The target is a bacterial DUF2249 domain-containing protein.

Target sequence: MSDSENLDVRQLVPMQRHSTIFSTWQGLAPGKSFVLINDHDPKPLYYQFDAEHTGKFTWDYLESGPETWRVRIGKTANA

Starting antibody Fv: VH: QVQLQESGPGLVKPSETLSLTCAVSGHSIELLDSWGWIRQPPGRGLEWIGSILLGRLTFTNPSLKSRATISVDTSKNQFSLKLNSVTAADTAVYYCARLEFFWLYIEYWGQGTLVTVSS VL: DIQLTQSPSFLSASVGDRVTIICRASQGISKQLAWYQQKPGKAPKLLIYAASYLGSGVPSRFSGSGSGTEFTLTISSLQPEDFATYYCQQGDIDSLTFGQGTKVEIK

Structure prediction before any mutation:
């Protein structure tokens, strides 16, 4: 699994997006990341990461809509 | 499968606190569940009051932010709304709701309970 | 806050008619829009989520489309049980808003 791979969930059925994003992050090696491509703000997922994995993830908006949202989601080196 | 039922006083005096509880059945409240409250004045449209995510992160309609408190009691499988300092404008049917976590649309609605604010 | 405006606010139609309701957002919301049906004295019911996906148990005569600022709910052949009020809703985490509603009545 690439640390720079795009994960474009816009073609996934809505019910599969959350679990796909989260399992992709869980599978990252420490220090690696992927770019989430979504068609709305994935902010609820940020709050889940902040609550459940404080200090173990990174979150960087690369594009903030209105049509396309790109977020680099990573796993910290110490995770 | 998931069923939501509002309960609480149907009549509240002005300036007092409106207090409602939503009992959840067919599903145990879990950390990732998202819950909300929506109201509808008689003959009027729908207004979101607020939501609670992850059992503790609350988001409230800005027009109600200082008055509305939402909380979860996982031991009773319930969540609640308190709305302080009510006026006649708060008379409405109140619905509790389960929101889909990622998209924030309402999967399940409660049956609704009318709360009248009157002297 | 994102405001949603529905068109029309009221329509009169006959069984078998094709009905189209429009929801316009004050700013882009991509596909984060849902539609609800509400009959008098009842709680609303989910019809459409993510702009175009049918809710569980929703008949296929209902369809949704759109992205960005303009969205459409279509009933391909109106049935007697479809006379109701329809609401759109957008799901910004800190500012969920509803359209003002569209009442569909028997002509």
């Amino acid at each position: 699994m690439s640390d720079s791979e795009n994960l474009d969930v816009r073609q996934l059925v809505p019910m599969q997006r959350h679990s796909t994003i989260f399992s992709t992050w869980q599978g990252l090696a420490p220090g690696k990341s992927f770019v989430l491509i979504n068609d709305h703000d994935p902010k609820p997922l940020y709050y889940q990461f902040d609550a459940e994995h404080t200090g173990k993830f990174t979150w960087d908006y690369l594009e903030s809509g209105p049509e396309t949202w790109r977020v680099r989601i990573g796993k910290t080196a110490n995770a | 499968q998931v069923q939501l039922q509002e309960s609480g006083p149907g009549l509240v005096k002005p300036s007092e606190t409106l207090s409602l509880t939503c009992a959840v059945s067919g599903h145990s409240i879990e950390l990732l569940d998202s819950w909300g409250w929506i109201r509808q004045p008689p003959g009027r449209g729908l207004e979101w009051i607020g939501s609670i995510l992850l059992g503790r992160l609350t988001f409230t309609n800005p027009s109600l932010k200082s008055r509305a408190t939402i909380s979860v009691d996982t031991s009773k499988n319930q969540f609640s709304l308190k709305l302080n300092s009510v006026t006649a404008a708060d008379t409405a049917v109140y619905y509790c709701a389960r929101l889909e976590f990622f998209w924030l649309y309402i999967e399940y609605w409660g049956q609704g309970t009318l709360v009248t604010v009157s002297s | 806050d994102i405001q949603l405006t529905q068109s029309p606010s009221f329509l009169s139609a006959s069984v078998g008619d094709r009905v189209t309701i429009i929801c316009r957002a004050s700013q882009g919301i991509s596909k984060q829009l849902a539609w609800y049906q509400q009959k008098p004295g009842k709680a609303p019911k989910l019809l459409i989520y993510a702009a175009s996906y049918l809710g569980s148990g929703v008949p296929s005569r209902f369809s949704g489309s759109g992205s960005g600022t303009e969205f459409t709910l279509t009933i391909s052949s109106l049935q007697p049980e479809d006379f109701a009020t329809y609401y759109c809703q957008q799901g910004d985490i800190d500012s969920l808003t509803f359209g003002q509603g569209t009442k569909v009545e028997i002509k």

Every structure and binding outcome described here is a computational prediction, and none comes from an experiment.

## Candidate 1: VH F101L/VL Y49N

By the model's reckoning, the VH F101L/VL Y49N variant (numbered sequentially along each chain) is a weaker binder than the parent sequence. In CDR-H3, Phe101 lies against the target's His18, Pro44 and Gln48, whereas the smaller leucine reaches only Pro44. In the VL framework, Tyr49 rests on target Pro14, which asparagine hardly reaches. VH Phe59 and Phe102 also lose touch with target Tyr47 and His18, respectively, although VH Arg56 gains a salt bridge to target Asp50. Losing aromatic surface plausibly explains the decline, but the two mutations cannot be judged separately.

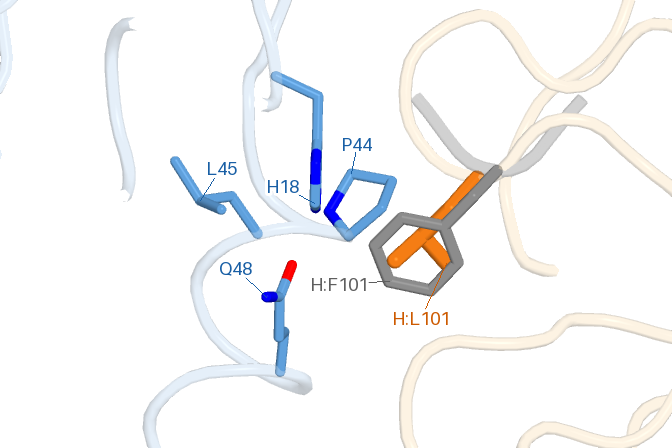
VH F101L beside target His18, Pro44, Leu45 and Gln48, with the old side chain in gray, the new one in orange and target residues in blue. These views use one predicted model apiece and draw its polar contacts as dashes; the text goes by what most predictions agree on, which may be fewer bonds.

## Candidate 2: VH L57M/F59L

The VH L57M/F59L variant is predicted to bind less strongly than the parent. Both CDR-H2 residues start out against Tyr47, on a target helix. Met57 keeps that contact, but Leu59 has no lasting hold on the target. Farther away, the hydrogen bond from VH Trp103 to the backbone of target Pro14 disappears. The local changes point toward position 59, though this pairing cannot prove it.

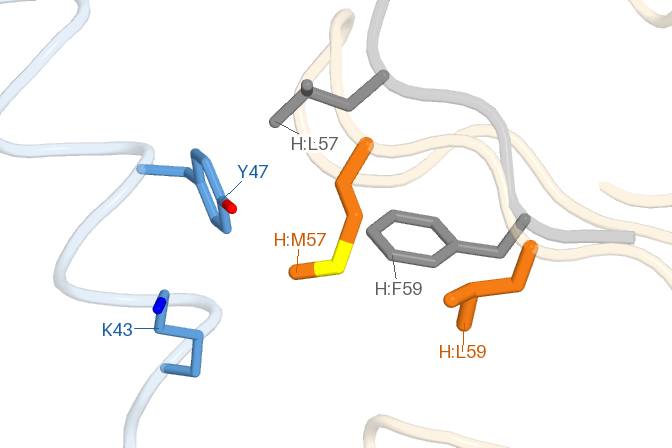
VH L57M/F59L near target Lys43 and Tyr47, with the old binder superimposed on the new pose.

## Candidate 3: VL D92E

Once VL D92E is introduced, predicted binding is neither tighter nor weaker. The mutation lengthens an acidic side chain in CDR-L3 while keeping its charge. Neither residue engages the target consistently in this background, so there appears to be little to gain or lose.

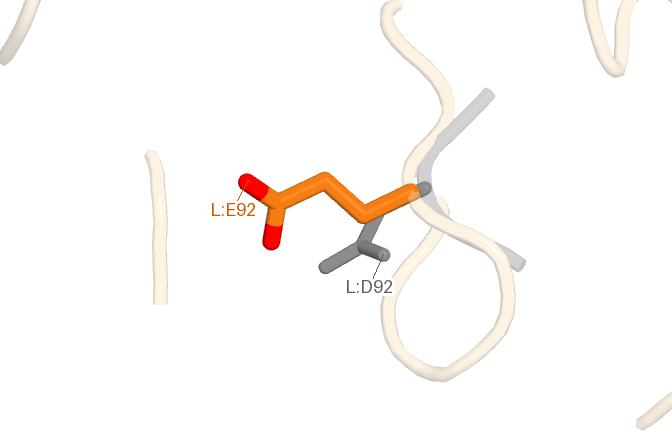
VL D92E, with no target residue near enough to be drawn.

## Candidate 4: VH F59V

The model rates the VH F59V variant a much weaker binder than the parent. Valine, short and branched, loses the contact that Phe59 makes with target Tyr47. CDR-H3 also gives up contacts with target Gln48, Pro42 and Pro14. Because this mutation stands alone, it shows that Phe59 matters to the prediction. The meeting of two aromatic rings may help seat the neighboring loops as well.

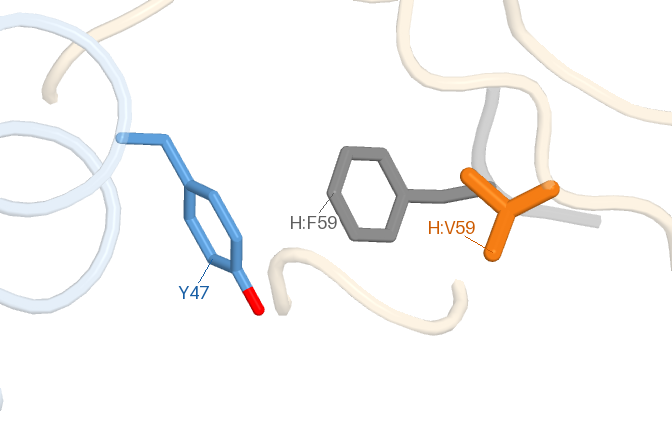
VH F59V beside target Tyr47.

## Candidate 5: VH W103S

The VH W103S variant is expected to bind about as strongly as the parent. Trp103, in CDR-H3, lies against target Pro14, Arg17 and His40 and donates a hydrogen bond to the Pro14 backbone. Serine merely grazes His40, while VL Gln32 gains a hydrogen bond to that histidine. The new bond may compensate, or the bulky indole may contribute less than its contacts suggest.

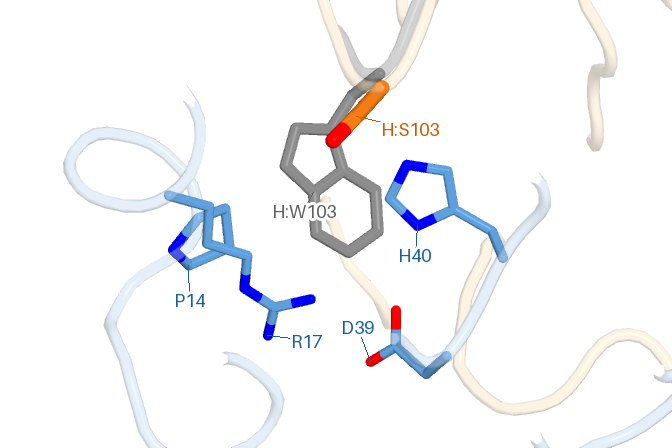
VH W103S among target Pro14, Arg17, Asp39 and His40.

## Candidate 6: VL I93L

With VL I93L in place, the modelled affinity stays about the same. Ile93, in CDR-L3, sits against target Pro44 and Tyr47. Leucine preserves these contacts and also reaches target Lys43. Either aliphatic shape seems to suit the patch, and the added contact brings no evident benefit.

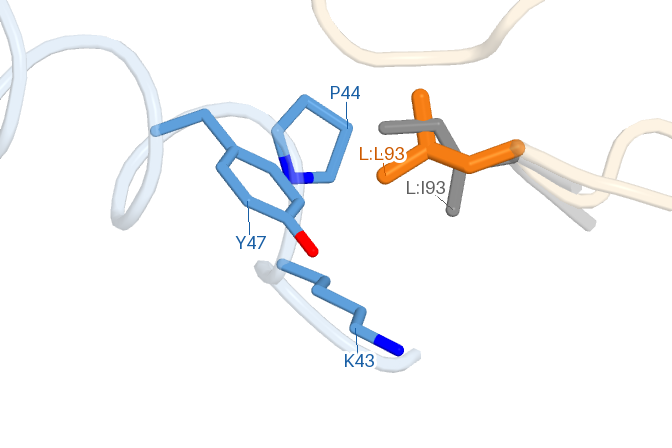
VL I93L beside target Lys43, Pro44 and Tyr47.

## Candidate 7: VH L54I/VL S30R

By the model's reckoning, the VH L54I/VL S30R variant is a far weaker binder than the parent. Before mutation, Leu54 in CDR-H2 touches target Tyr47, and Ser30 in CDR-L1 hydrogen-bonds to the backbone of target Asp39. Afterward, the model cannot place the antibody reliably, so there are no new contacts to interpret. Arginine may be too large for a site so near the target's backbone, or isoleucine's branching may disturb CDR-H2.

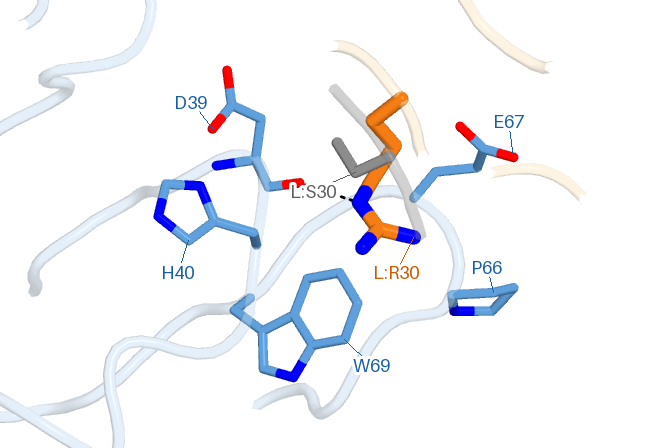
VL S30R with target Asp39, His40, Pro66, Glu67 and Trp69.

## Candidate 8: VL K31R

The VL K31R variant is predicted to bind about as strongly as the parent. Lysine and arginine at this CDR-L1 position both just brush target Asp39. A nearby acid might seem to invite a salt bridge, but exchanging one positive side chain for another produces none.

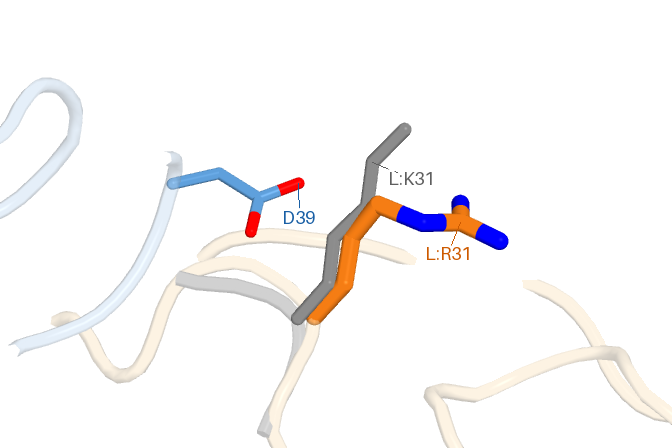
VL K31R near target Asp39.

## Candidate 9: VH F101Y

Once VH F101Y is introduced, the antibody is predicted to become a weaker binder. Tyrosine retains the contacts with target His18 and Gln48 but loses Pro44, and VH Trp103 no longer hydrogen-bonds to target Pro14. The only chemical addition is a hydroxyl, which may be hard to accommodate here and may push the ring off the proline. Aromatic character alone is apparently not enough.

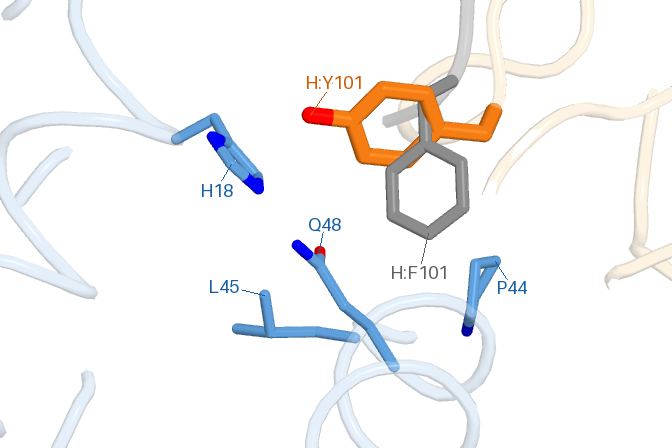
VH F101Y among target His18, Pro44, Leu45 and Gln48.

## Candidate 10: VH F59L/F102T

In the model, the VH F59L/F102T variant is a much weaker binder than the parent. Phe102, in CDR-H3, normally nestles among target Arg17, His18, Ile21, Asn38, His40 and Pro42, with its backbone hydrogen-bonded to His40. No trustworthy arrangement emerges for the variant. Threonine would be expected to leave much of that pocket empty, but the ring of Phe59 is removed from target Tyr47 too, so the share due to position 102 is unknown.

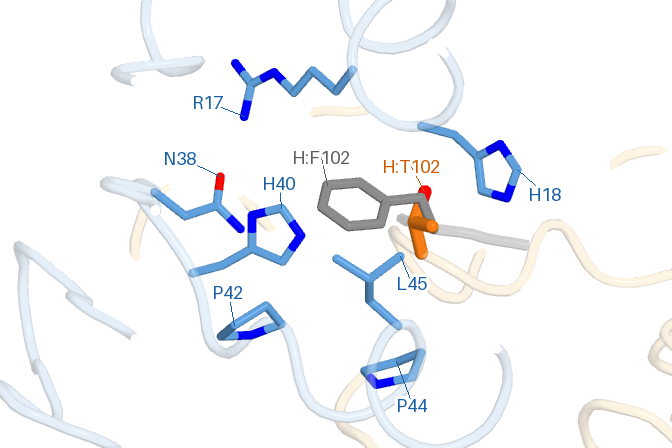
VH F102T with target Arg17, His18, Asn38, His40, Pro42, Pro44 and Leu45.

## Candidate 11: VH W103Y

The VH W103Y variant is predicted to bind more strongly than the parent. Tyrosine gives up tryptophan's hydrogen bond to the backbone of target Pro14, yet stays against Pro14 and His40 and forms hydrogen bonds to target Arg17 and Asp39. CDR-L1 also engages further: VL Ser30 bonds to target Trp69 and the Pro66 backbone, and VL Lys31 pairs backbone to backbone with Asp39.

A hydroxyl can both donate and accept hydrogen bonds, and the ring seems to hold it at a distance that serine cannot reach. This variant becomes the parent sequence.

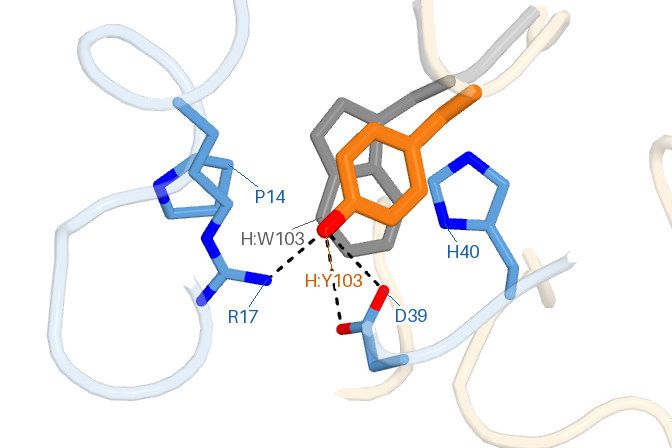
VH W103Y among target Pro14, Arg17, Asp39 and His40.

## Candidate 12: VH L31R/VL D92E

Once VH L31R/VL D92E is introduced, the antibody becomes a tighter binder in the prediction. In the current parent, Leu31 in CDR-H1 has no persistent contact, whereas arginine forms a salt bridge with target Glu52. VL Asp92 now has a salt bridge to target Lys43, which glutamate keeps while also lying against the lysine. Elsewhere, VH Arg56 gains a hydrogen bond to the backbone of target Ala51, and VH Phe101 loses contact with target Gln48.

Complementary charge is a reasonable explanation. D92E alone made no difference earlier, but its surroundings have changed, so neither mutation can take sole credit. Both are carried forward.

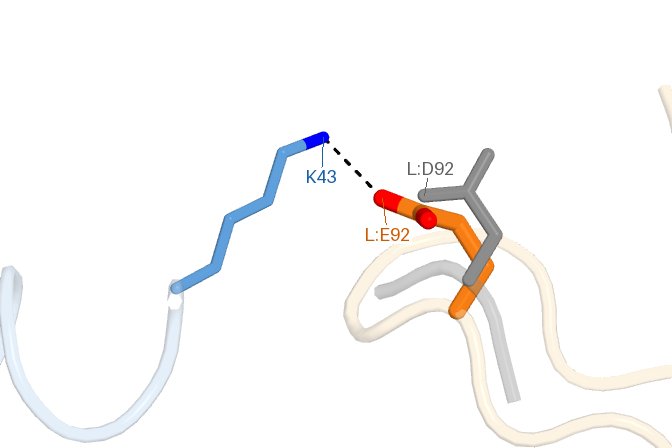
VL D92E beside target Lys43.

## Candidate 13: VL S30G

By the model's reckoning, the VL S30G variant is a stronger binder than the parent. Ser30 touches target His40 and hydrogen-bonds to Trp69 and the Pro66 backbone. Glycine has only a backbone-to-backbone hydrogen bond with Pro66. VL Ser67 trades its hydrogen bond to target Glu67 for simple contact, and VL Tyr53 loses one to target Arg17.

These losses do not explain the gain. Perhaps glycine's small size and flexibility let CDR-L1 settle more comfortably against the target loop. The mutation joins the parent sequence.

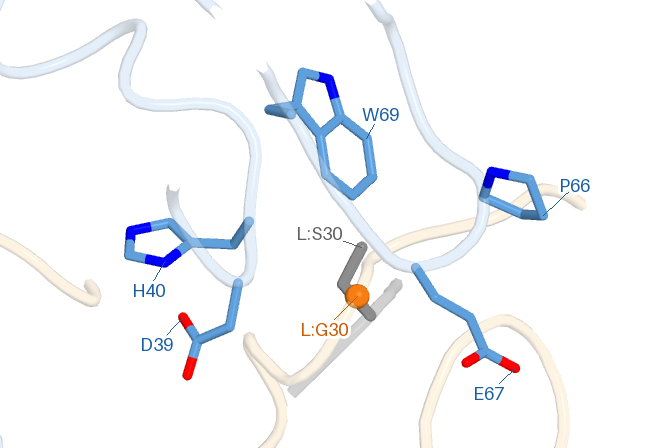
VL S30G with target Asp39, His40, Pro66, Glu67 and Trp69.

## Candidate 14: VH F101A/VL Y49I

The VH F101A/VL Y49I variant is expected to bind less strongly than the parent. Alanine loses target His18 and Gln48 and scarcely reaches Pro44, while isoleucine maintains Tyr49's contact with target Pro14. The contact between VH Phe59 and target Tyr47 also goes, as does the salt bridge from VL Glu92 to target Lys43. Removing the ring at 101 is the likelier cause, consistent with the other substitutions there, though Y49I may contribute.

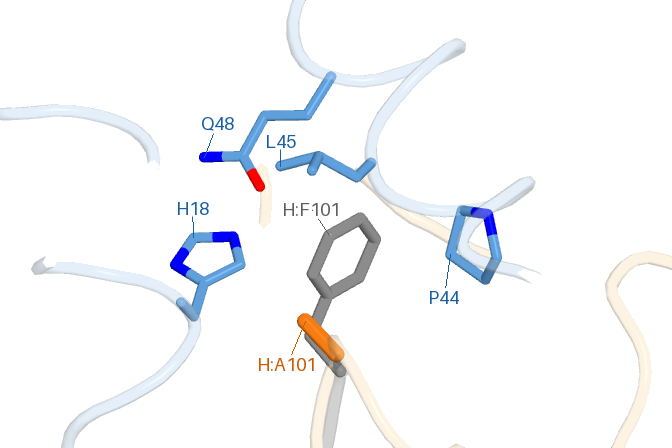
VH F101A among target His18, Pro44, Leu45 and Gln48.

## Candidate 15: VH R56K

With VH R56K introduced, the computed affinity is essentially unchanged. Arg56, in CDR-H2, only skims target Ala51 and Glu52 in this parent, and lysine makes no sustained contact. Such a peripheral side chain presumably has little to lose.

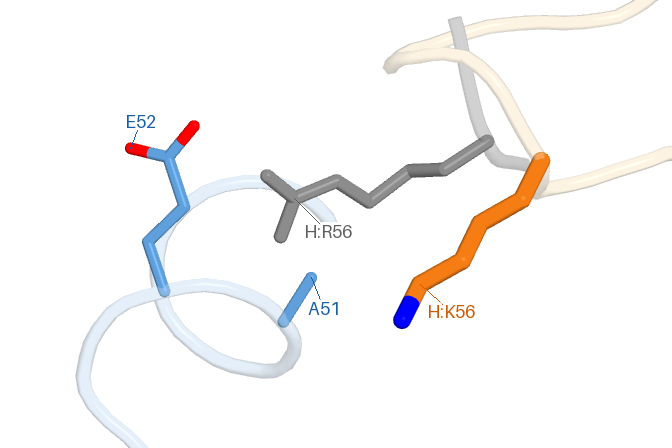
VH R56K near target Ala51 and Glu52.

## Candidate 16: VH R56F

The model judges the VH R56F variant about as good a binder as the parent. Phenylalanine removes the positive charge and replaces arginine's glancing contacts by resting on target Ala51. Together with the lysine result, this suggests that position 56 needs no particular charge and gains little from a small nonpolar contact.

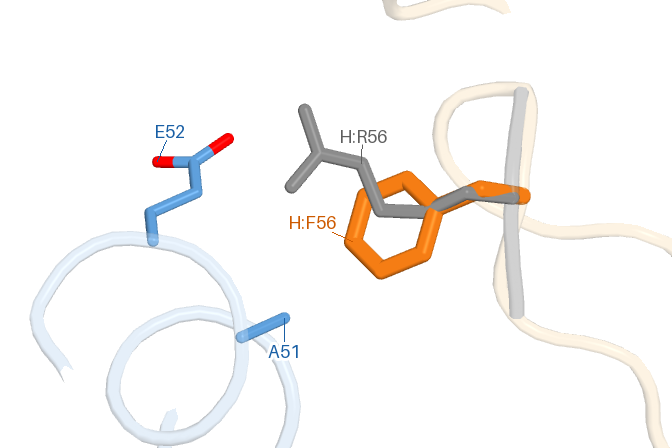
VH R56F near target Ala51 and Glu52.

## Candidate 17: VH L57M

The VH L57M variant is predicted to bind about as strongly as the parent. Methionine, also hydrophobic, lies against target Tyr47 as leucine does. Although the background differs, this tolerance supports the inference that F59L caused the decline in candidate 2.

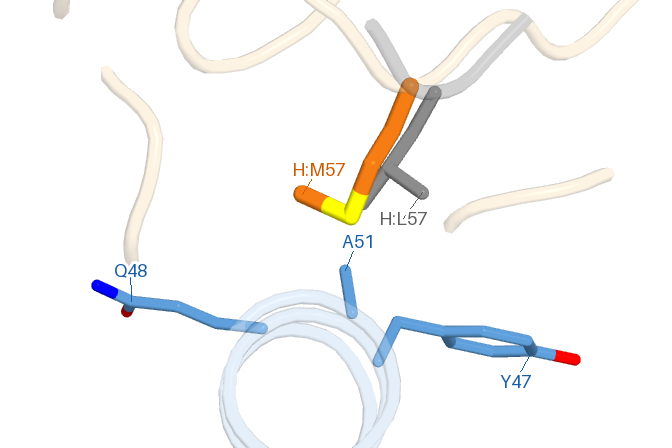
VH L57M beside target Tyr47, Gln48 and Ala51.

## What the target asks of a binder

The best design is candidate 13, which carries VH L31R/W103Y and VL S30G/D92E. It is predicted to bind far more strongly than the starting antibody, with a confidently modelled interface.

Final sequence: VH: QVQLQESGPGLVKPSETLSLTCAVSGHSIERLDSWGWIRQPPGRGLEWIGSILLGRLTFTNPSLKSRATISVDTSKNQFSLKLNSVTAADTAVYYCARLEFFYLYIEYWGQGTLVTVSS VL: DIQLTQSPSFLSASVGDRVTIICRASQGIGKQLAWYQQKPGKAPKLLIYAASYLGSGVPSRFSGSGSGTEFTLTISSLQPEDFATYYCQQGEIDSLTFGQGTKVEIK

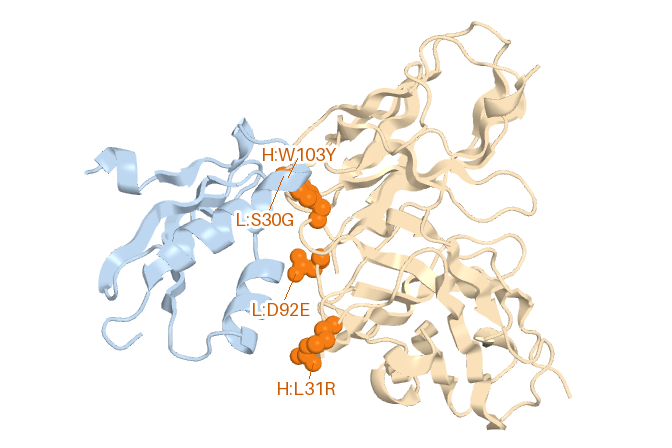
The final complex, with the target in pale blue, the binder in pale orange and side chains that differ from the start as orange spheres.

The predictions favor an aromatic core. VH Phe101 covers target His18, Pro44 and Gln48, and VH Phe59 meets target Tyr47. VH Phe102 fills the pocket around target Ile21 and His40, although its importance is never tested alone. At VH 103, tyrosine is preferred, with hydrogen bonds to target Arg17 and Asp39.

Around this core, the predictions favor glycine at VL 30, with the CDR-L1 backbone bonding to target Pro66 and Asp39. They accept leucine or methionine at VH 57, isoleucine or leucine at VL 93, and varied side chains at VH 56. An acid at VL 92 complements target Lys43. Arginine at VH 31 may complement target Glu52, but that salt bridge is not among the final design's contacts.

The changes they disfavor are shrinking VH Phe59 and adding a hydroxyl to VH Phe101. Smaller residues at VH 101 or 102, replacements for VL Tyr49, and the pairing VH L54I/VL S30R also call for caution, though that evidence comes only from combined mutations.